# Exploring a minibinder for acyl carrier protein

The target was acyl carrier protein from Mycobacteriales: MATQEEIIAGLAEIIEEVTGIEPSEVTVDKSFVDDLDIDSLSMVEIAVQTEDKYGVKIPDEDLASLRTVGDAVNYIQKLEAEGVQATNDNE

The starting design was a 69-residue minibinder: SDEEKDEIYVEIIFIVFAYLSSDKINEEVLERYRERLEEIAKDARDEQLKRVAKLLLRRVERALEELRQ

Modelled complex:
Amino acid sequence: MATQEEIIAGLAEIIEEVTGIEPSEVTVDKSFVDDLDIDSLSMVEIAVQTEDKYGVKIPDEDLASLRTVGDAVNYIQKLEAEGVQATNDNE
Amino acid sequence: SDEEKDEIYVEIIFIVFAYLSSDKINEEVLERYRERLEEIAKDARDEQLKRVAKLLLRRVERALEELRQ
């Protein structure tokens, strides 16, 4: 399972690829919209790449509620942990 | 206008993204969205729109393959 620091680094790489923002600016206290100026379409692109990297699904309604980088990191950790618990192949 | 067209494409992107995150995925809807995403990848002027359409298209095609197996 990825540590919080590993998730921050991975998310920062994706954000840089999508937006050009330097990874050093991507810290847990930063707001995607207010501090980083990331728009709606870029948020979707970041979400899709994040889902692919971590093997998770981020519903549109949950994406809208993630205001800061820290919110996203905690959310990804939670989803990744739930995926490990749901290793039963019957469903 | 080109701006109006891209605004419609953005709306389609959001709809497809929400659909792929749902539990209601079925083959007929996936095929319709595949066609819409292909149109965006071909016709959109915004390079980011094309990129996102191609990302979602891969996800739709993978989902179709899984349903058919």
């Amino acid at each position: 399972m990825a540590t919080q620091e590993e998730i921050i680094a991975g998310l920062a790489e994706i954000i840089e690829e999508v937006t050009g923002i330097e990874p050093s600016e991507v810290t847990v206290d930063k707001s995607f919209v207010d501090d980083l100026d990331i728009d709606s379409l870029s948020m979707v692109e970041i979400a899709v790449q994040t889902e692919d990297k971590y093997g998770v699904k981020i519903p549109d309604e949950d994406l809208a509620s993630l205001r800061t980088v820290g919110d996203a990191v905690n959310y990804i950790q939670k989803l990744e942990a739930e995926g490990v618990q749901a290793t039963n192949d019957n469903e | 206008s080109d701006e109006e067209k891209d605004e419609i494409y953005v709306e389609i992107i959001f709809i497809v993204f929400a659909y792929l995150s749902s539990d209601k995925i079925n083959e007929e809807v996936l095929e319709r969205y595949r066609e819409r995403l292909e149109e965006i990848a071909k016709d959109a002027r915004d390079e980011q729109l094309k990129r996102v359409a191609k990302l979602l298209l891969r996800r739709v095609e993978r989902a179709l393959e899984e349903l058919r197996q």

The site was a helical stretch of the target and its neighboring loop. It offered greasy side chains (L41, V44, A47, V48, L63) bordered by acidic ones (E45, E51, D52, D60), and the binder met it with helices 1 and 3.

All structures and effects on binding here were computed, not measured. Each candidate carried mutations in the binder and was compared with the best design so far, initially the starting design.

## Q48M + L56V

On binder helix 3, Q48 lay against target L41 and hydrogen-bonded to S42 and E45, while L56 grazed target V48.

Predicted affinity fell sharply, and the candidate could not be placed reliably on the target. Methionine cannot replace glutamine's hydrogen bonds, which may have contributed, but the smaller V56 could also have mattered.

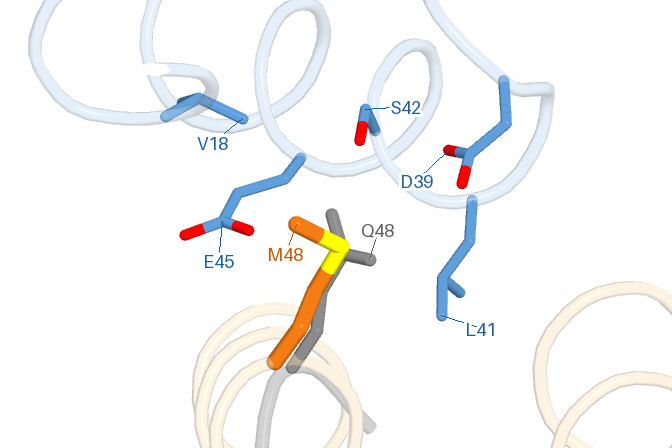
Q48M near target L41, S42 and E45, with the old side chain gray, the new one orange and target residues blue. These views use one predicted model apiece and draw its polar contacts as dashes; the text counts only contacts that most of the models share.

## F17Y + L55G

F17, on binder helix 1, nestled among target V44, A47, V48, E51, D60 and L63. L55, on helix 3, brushed target E45, V48 and Q49.

Predicted affinity was about the same, so neither mutation was kept. Y17 preserved the ring's contacts and added hydrogen bonds to target E51 and the I58 backbone, while G55 only skimmed V48. A gain from the hydroxyl may have been offset by glycine, which tends to destabilize helices.

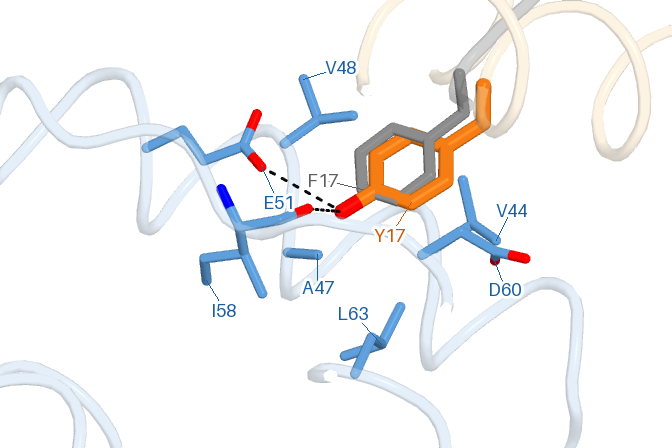
F17Y among target V44, A47, V48, E51, I58, D60 and L63.

## A18Y + V52R

Binder A18, on helix 1, lightly touched target D60. V52, on helix 3, sat against target L41 and E45.

This pair gave much lower predicted affinity and no dependable binding arrangement. Both replacements are far larger than the originals, so crowding at either position is plausible.

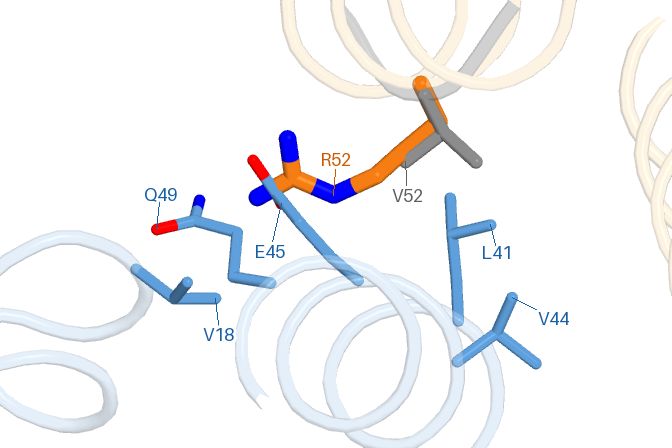
V52R laid onto the earlier design's pose, near target L41, V44 and E45.

## F17M + A18L

This candidate replaced the binder's F17 ring, which spanned the patch from target V44 to L63, and enlarged A18 beside target D60.

Predicted affinity dropped steeply. M17 reached only target V44 and V48, L18 still just grazed D60, and binder S21 lost its hydrogen bond to the target's I58 backbone. A flexible chain probably covered this patch less well than a broad ring.

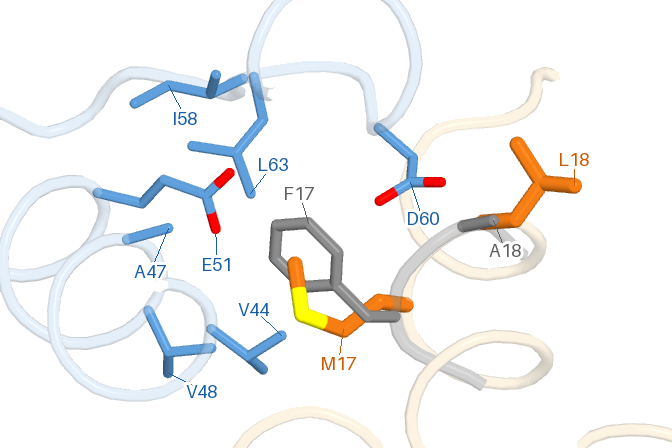
F17M + A18L near target V44, V48, D60 and L63.

## R51Q + V52H

These neighbors on binder helix 3 both met target E45: R51 formed a salt bridge with it, and V52 rested against it and L41.

The candidate's predicted affinity was far lower, and its placement was uncertain. Losing the positive charge could explain that, as could putting a bulkier, polar residue at 52.

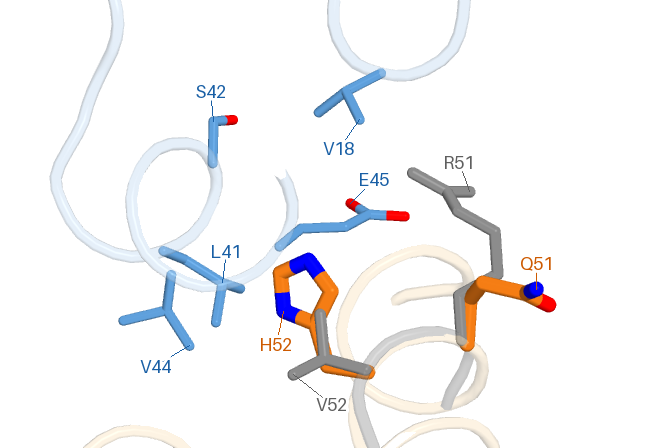
V52H + R51Q laid onto the earlier design's pose, near target L41, S42 and E45.

## F17Y + Q48M

Binder F17 covered the hydrophobic patch around target V44 and V48, while binder Q48 hydrogen-bonded to target S42 and E45.

Predicted affinity went down. Y17 again bonded to target E51 and the I58 backbone, but M48 lay against L41 and S42 without hydrogen bonds. Since tyrosine had been tolerated earlier, the methionine was the likelier cause.

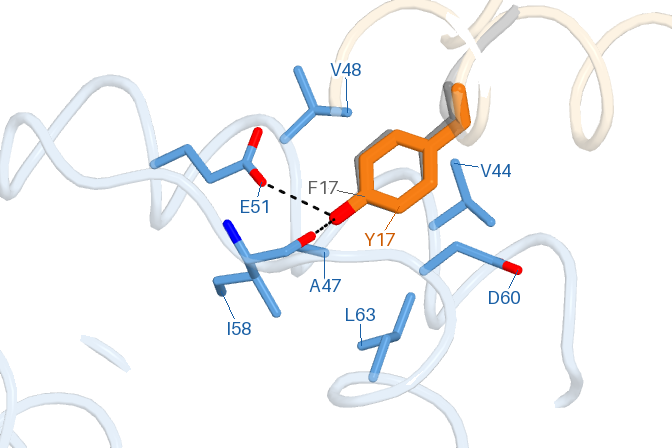
F17Y with target V44, V48, E51, I58 and L63.

## F17M + R59Q

Along with F17 and its broad contact around target V44, this candidate changed R59 on binder helix 3, which formed a salt bridge with target E51.

The result was lower predicted affinity. M17 again touched only target V44 and V48, while Q59 hydrogen-bonded to E51 and D52. Reduced packing, the lost charge or both could have been responsible.

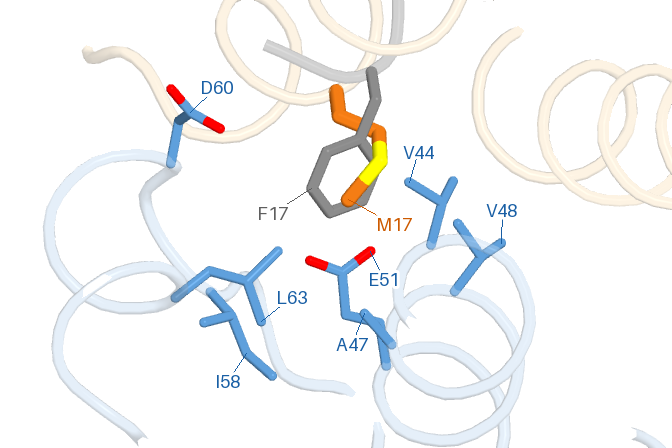
F17M beside target V44, A47, V48 and L63.

## F17T + I25E

Binder F17 lay in the middle of the target's greasy patch, whereas I25, in a binder loop, had no lasting target contact.

Here too, predicted affinity was lower. T17 scarcely reached target V44, and E25 stayed clear of the target. Threonine was probably too small to cover the patch, and a new salt bridge from binder R59 to target D52 evidently did not compensate.

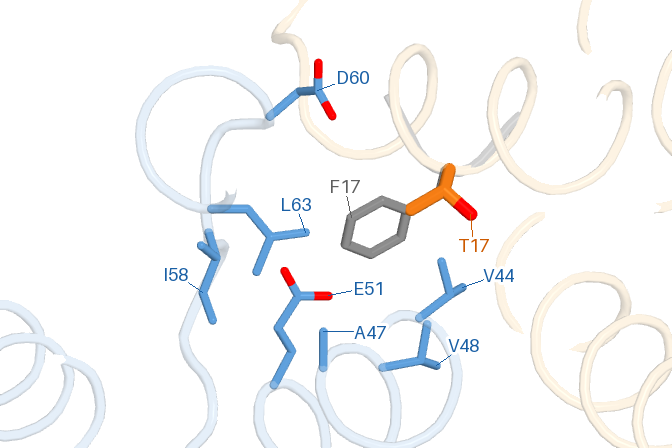
F17T near target V44, A47, V48 and L63.

## I13V + F17Y

Binder I13 made glancing contact with target L41 and V44, one helical turn from F17 and its patch.

Predicted affinity hardly moved, and the starting design remained the best so far. V13 kept the same light touch, and Y17 bonded to target E51 and the I58 backbone. Those bonds did not guarantee a net gain.

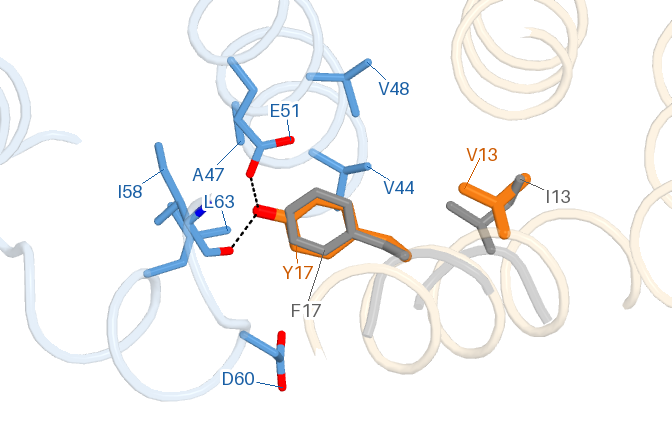
F17Y + I13V near target V44, V48, E51 and I58.

## F17I + S21N

One turn beyond F17's contacts with the greasy patch, binder S21 hydrogen-bonded to the backbone of target I58.

Predicted affinity declined. I17 contacted only target V44, and N21 bonded to D60 instead of I58. The shrunken footprint suggests that being hydrophobic was not enough at 17, though N21 may have shared the cost.

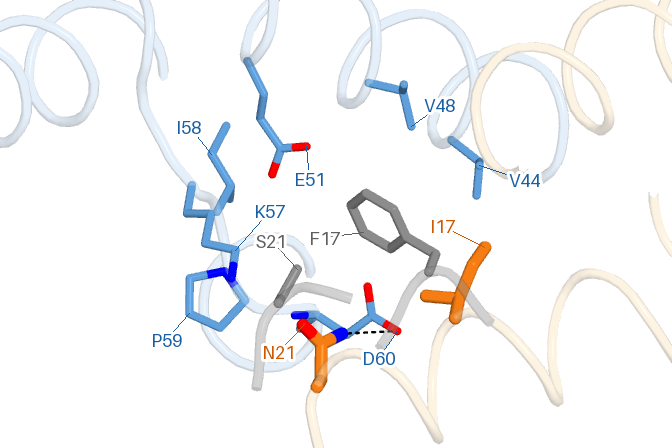
F17I + S21N near target V44, I58 and D60.

## F17Y + S21H

The same binder positions changed again: F17 on the patch around target V44, and S21 at the target's I58 backbone.

Predicted affinity was higher, and this became the best design so far. Y17 bonded to target E51 and the I58 backbone, while H21 also bonded to E51 and leaned against K57 and P59. Binder R59 gained a salt bridge to target D52 and a hydrogen bond to the V48 backbone.

Because tyrosine had not raised predicted affinity with other partners, histidine's reach into the target loop probably mattered, perhaps together with Y17.

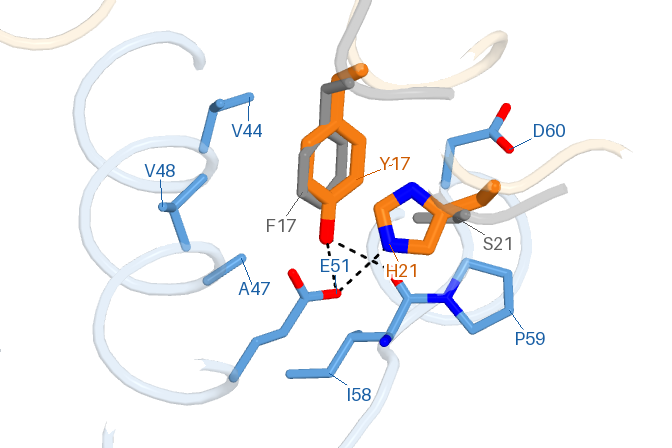
F17Y + S21H with target V44, V48, E51, I58 and P59.

## K42R + L55M

In the design now carrying Y17 and H21, K42 on helix 2 made no persistent target contact, and L55 rested on target V48.

Predicted affinity rose, and both mutations were carried forward. R42 stayed off the interface, while M55 spread across target E45, V48 and Q49. Methionine's longer, flexible chain may have followed this surface better, although its effect was not isolated.

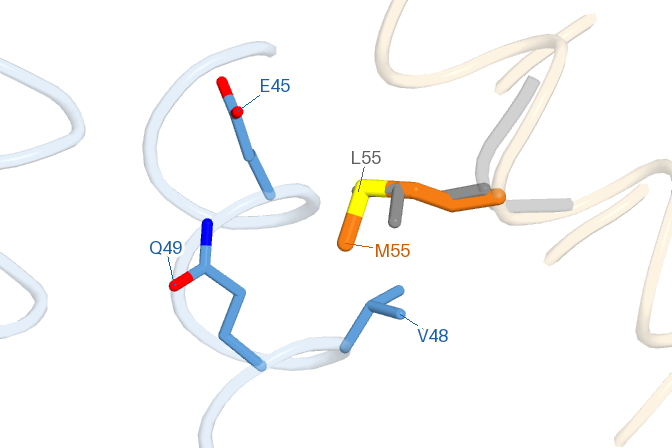
L55M beside target E45, V48 and Q49.

## Q48N + M55N

Binder Q48 touched target L41 and bonded to S42 and E45. The newly adopted M55 covered target E45, V48 and Q49.

A large drop in predicted affinity followed. N48 lost the hydrogen bonds and only brushed target L41 and E45, while N55 just grazed E45 and V48. Asparagine was probably too short at one or both positions.

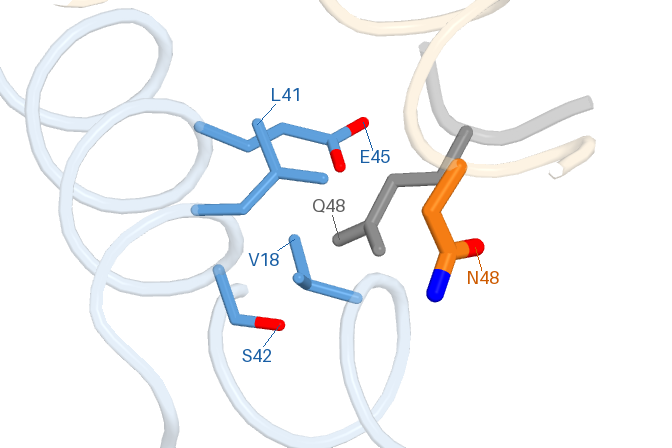
Q48N near target L41, S42 and E45.

## K5R + F14L

On binder helix 1, K5 had no stable target contact, while F14 lay against target S40 and V44.

This candidate had higher predicted affinity and became the best design so far. R5 remained away from the target, L14 kept only the S40 contact, and binder I13 settled against target L41. The smaller leucine may have let the helix seat better, but the contacts do not clearly explain the gain.

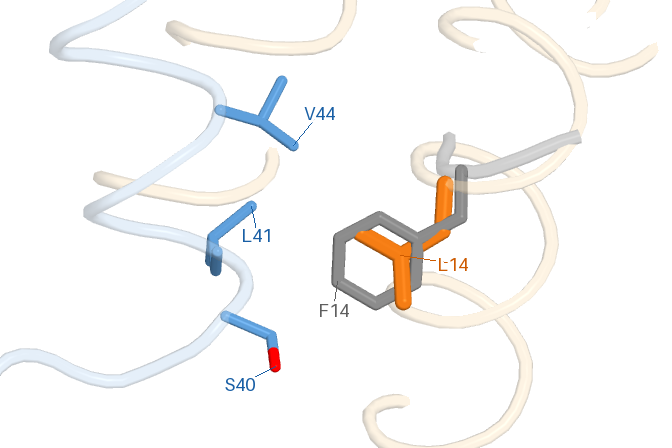
F14L near target S40, L41 and V44.

## R59V + R62L

Binder R59 formed salt bridges with target E51 and D52 and bonded to the V48 backbone, despite the like charge of K57 nearby. R62, also on helix 3, made no steady contact.

Predicted affinity was much lower. Neither replacement engaged the target, the binder shifted, and its I13 lost contact with target L41. Removing R59's polar anchor was the likeliest reason.

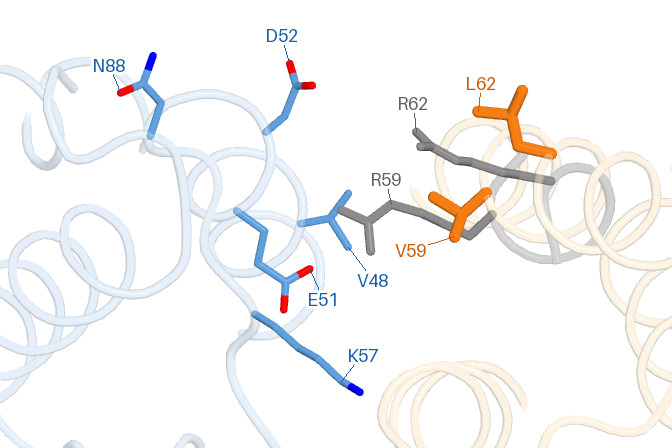
R59V + R62L near target V48, E51, D52 and K57.

## V10I + Y17F

V10, on binder helix 1, touched target L41. Y17 covered the greasy patch and bonded to target E51 and the I58 backbone.

Predicted affinity decreased, so both mutations were discarded. I10 lost the L41 contact, while F17 kept most of the packing but gave up the hydrogen bonds and target D60. The hydroxyl may have been useful in this setting, but V10I could also account for the decline.

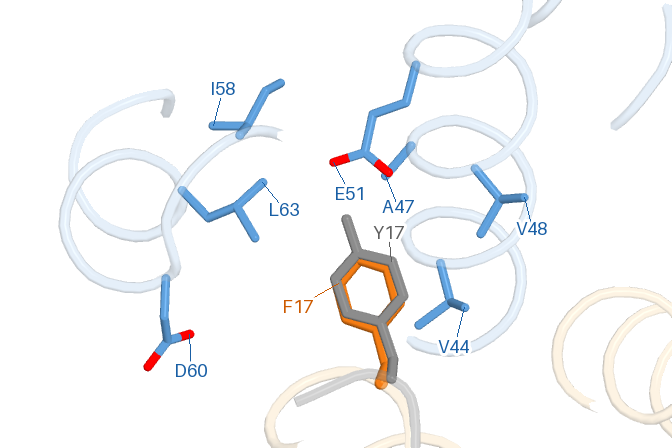
Y17F among target V44, A47, V48, E51, I58 and L63.

## The final design

The best design overall carried K5R + F14L + F17Y + S21H + K42R + L55M: SDEERDEIYVEIILIVYAYLHSDKINEEVLERYRERLEEIARDARDEQLKRVAKMLLRRVERALEELRQ

Its predicted affinity was far higher than the starting design's, and its interface was modelled with confidence.

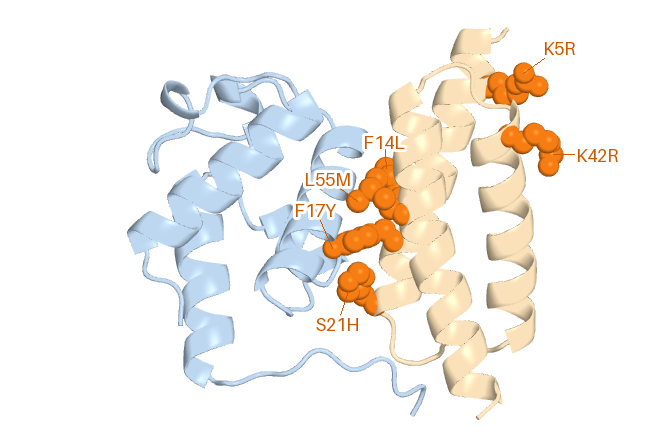
The final complex, with the target pale blue, the binder pale orange and side chains that differ from the start as orange spheres.

## What this target wants

On binder helix 1, the predictions favored an aromatic ring at 17 over target V44, A47, V48 and L63, ideally tyrosine paired with H21 to engage target E51 and the K57–P59 loop. Modest hydrophobic side chains at binder 10, 13 and 14 covered target S40 and L41.

On helix 3, they favored Q48 for hydrogen bonds to target S42 and E45, L49 and a compact V52 against target L41, and M55 across target V48. Arginines at binder 51 and 59 complemented the target's acidic E45, E51 and D52.

The predictions argued against nonaromatic residues at 17, bulky ones at 52, replacing Q48, asparagine at 55 and removing either interface arginine. Because mutations came in pairs, these preferences remain inferences, strongest where different candidates agreed.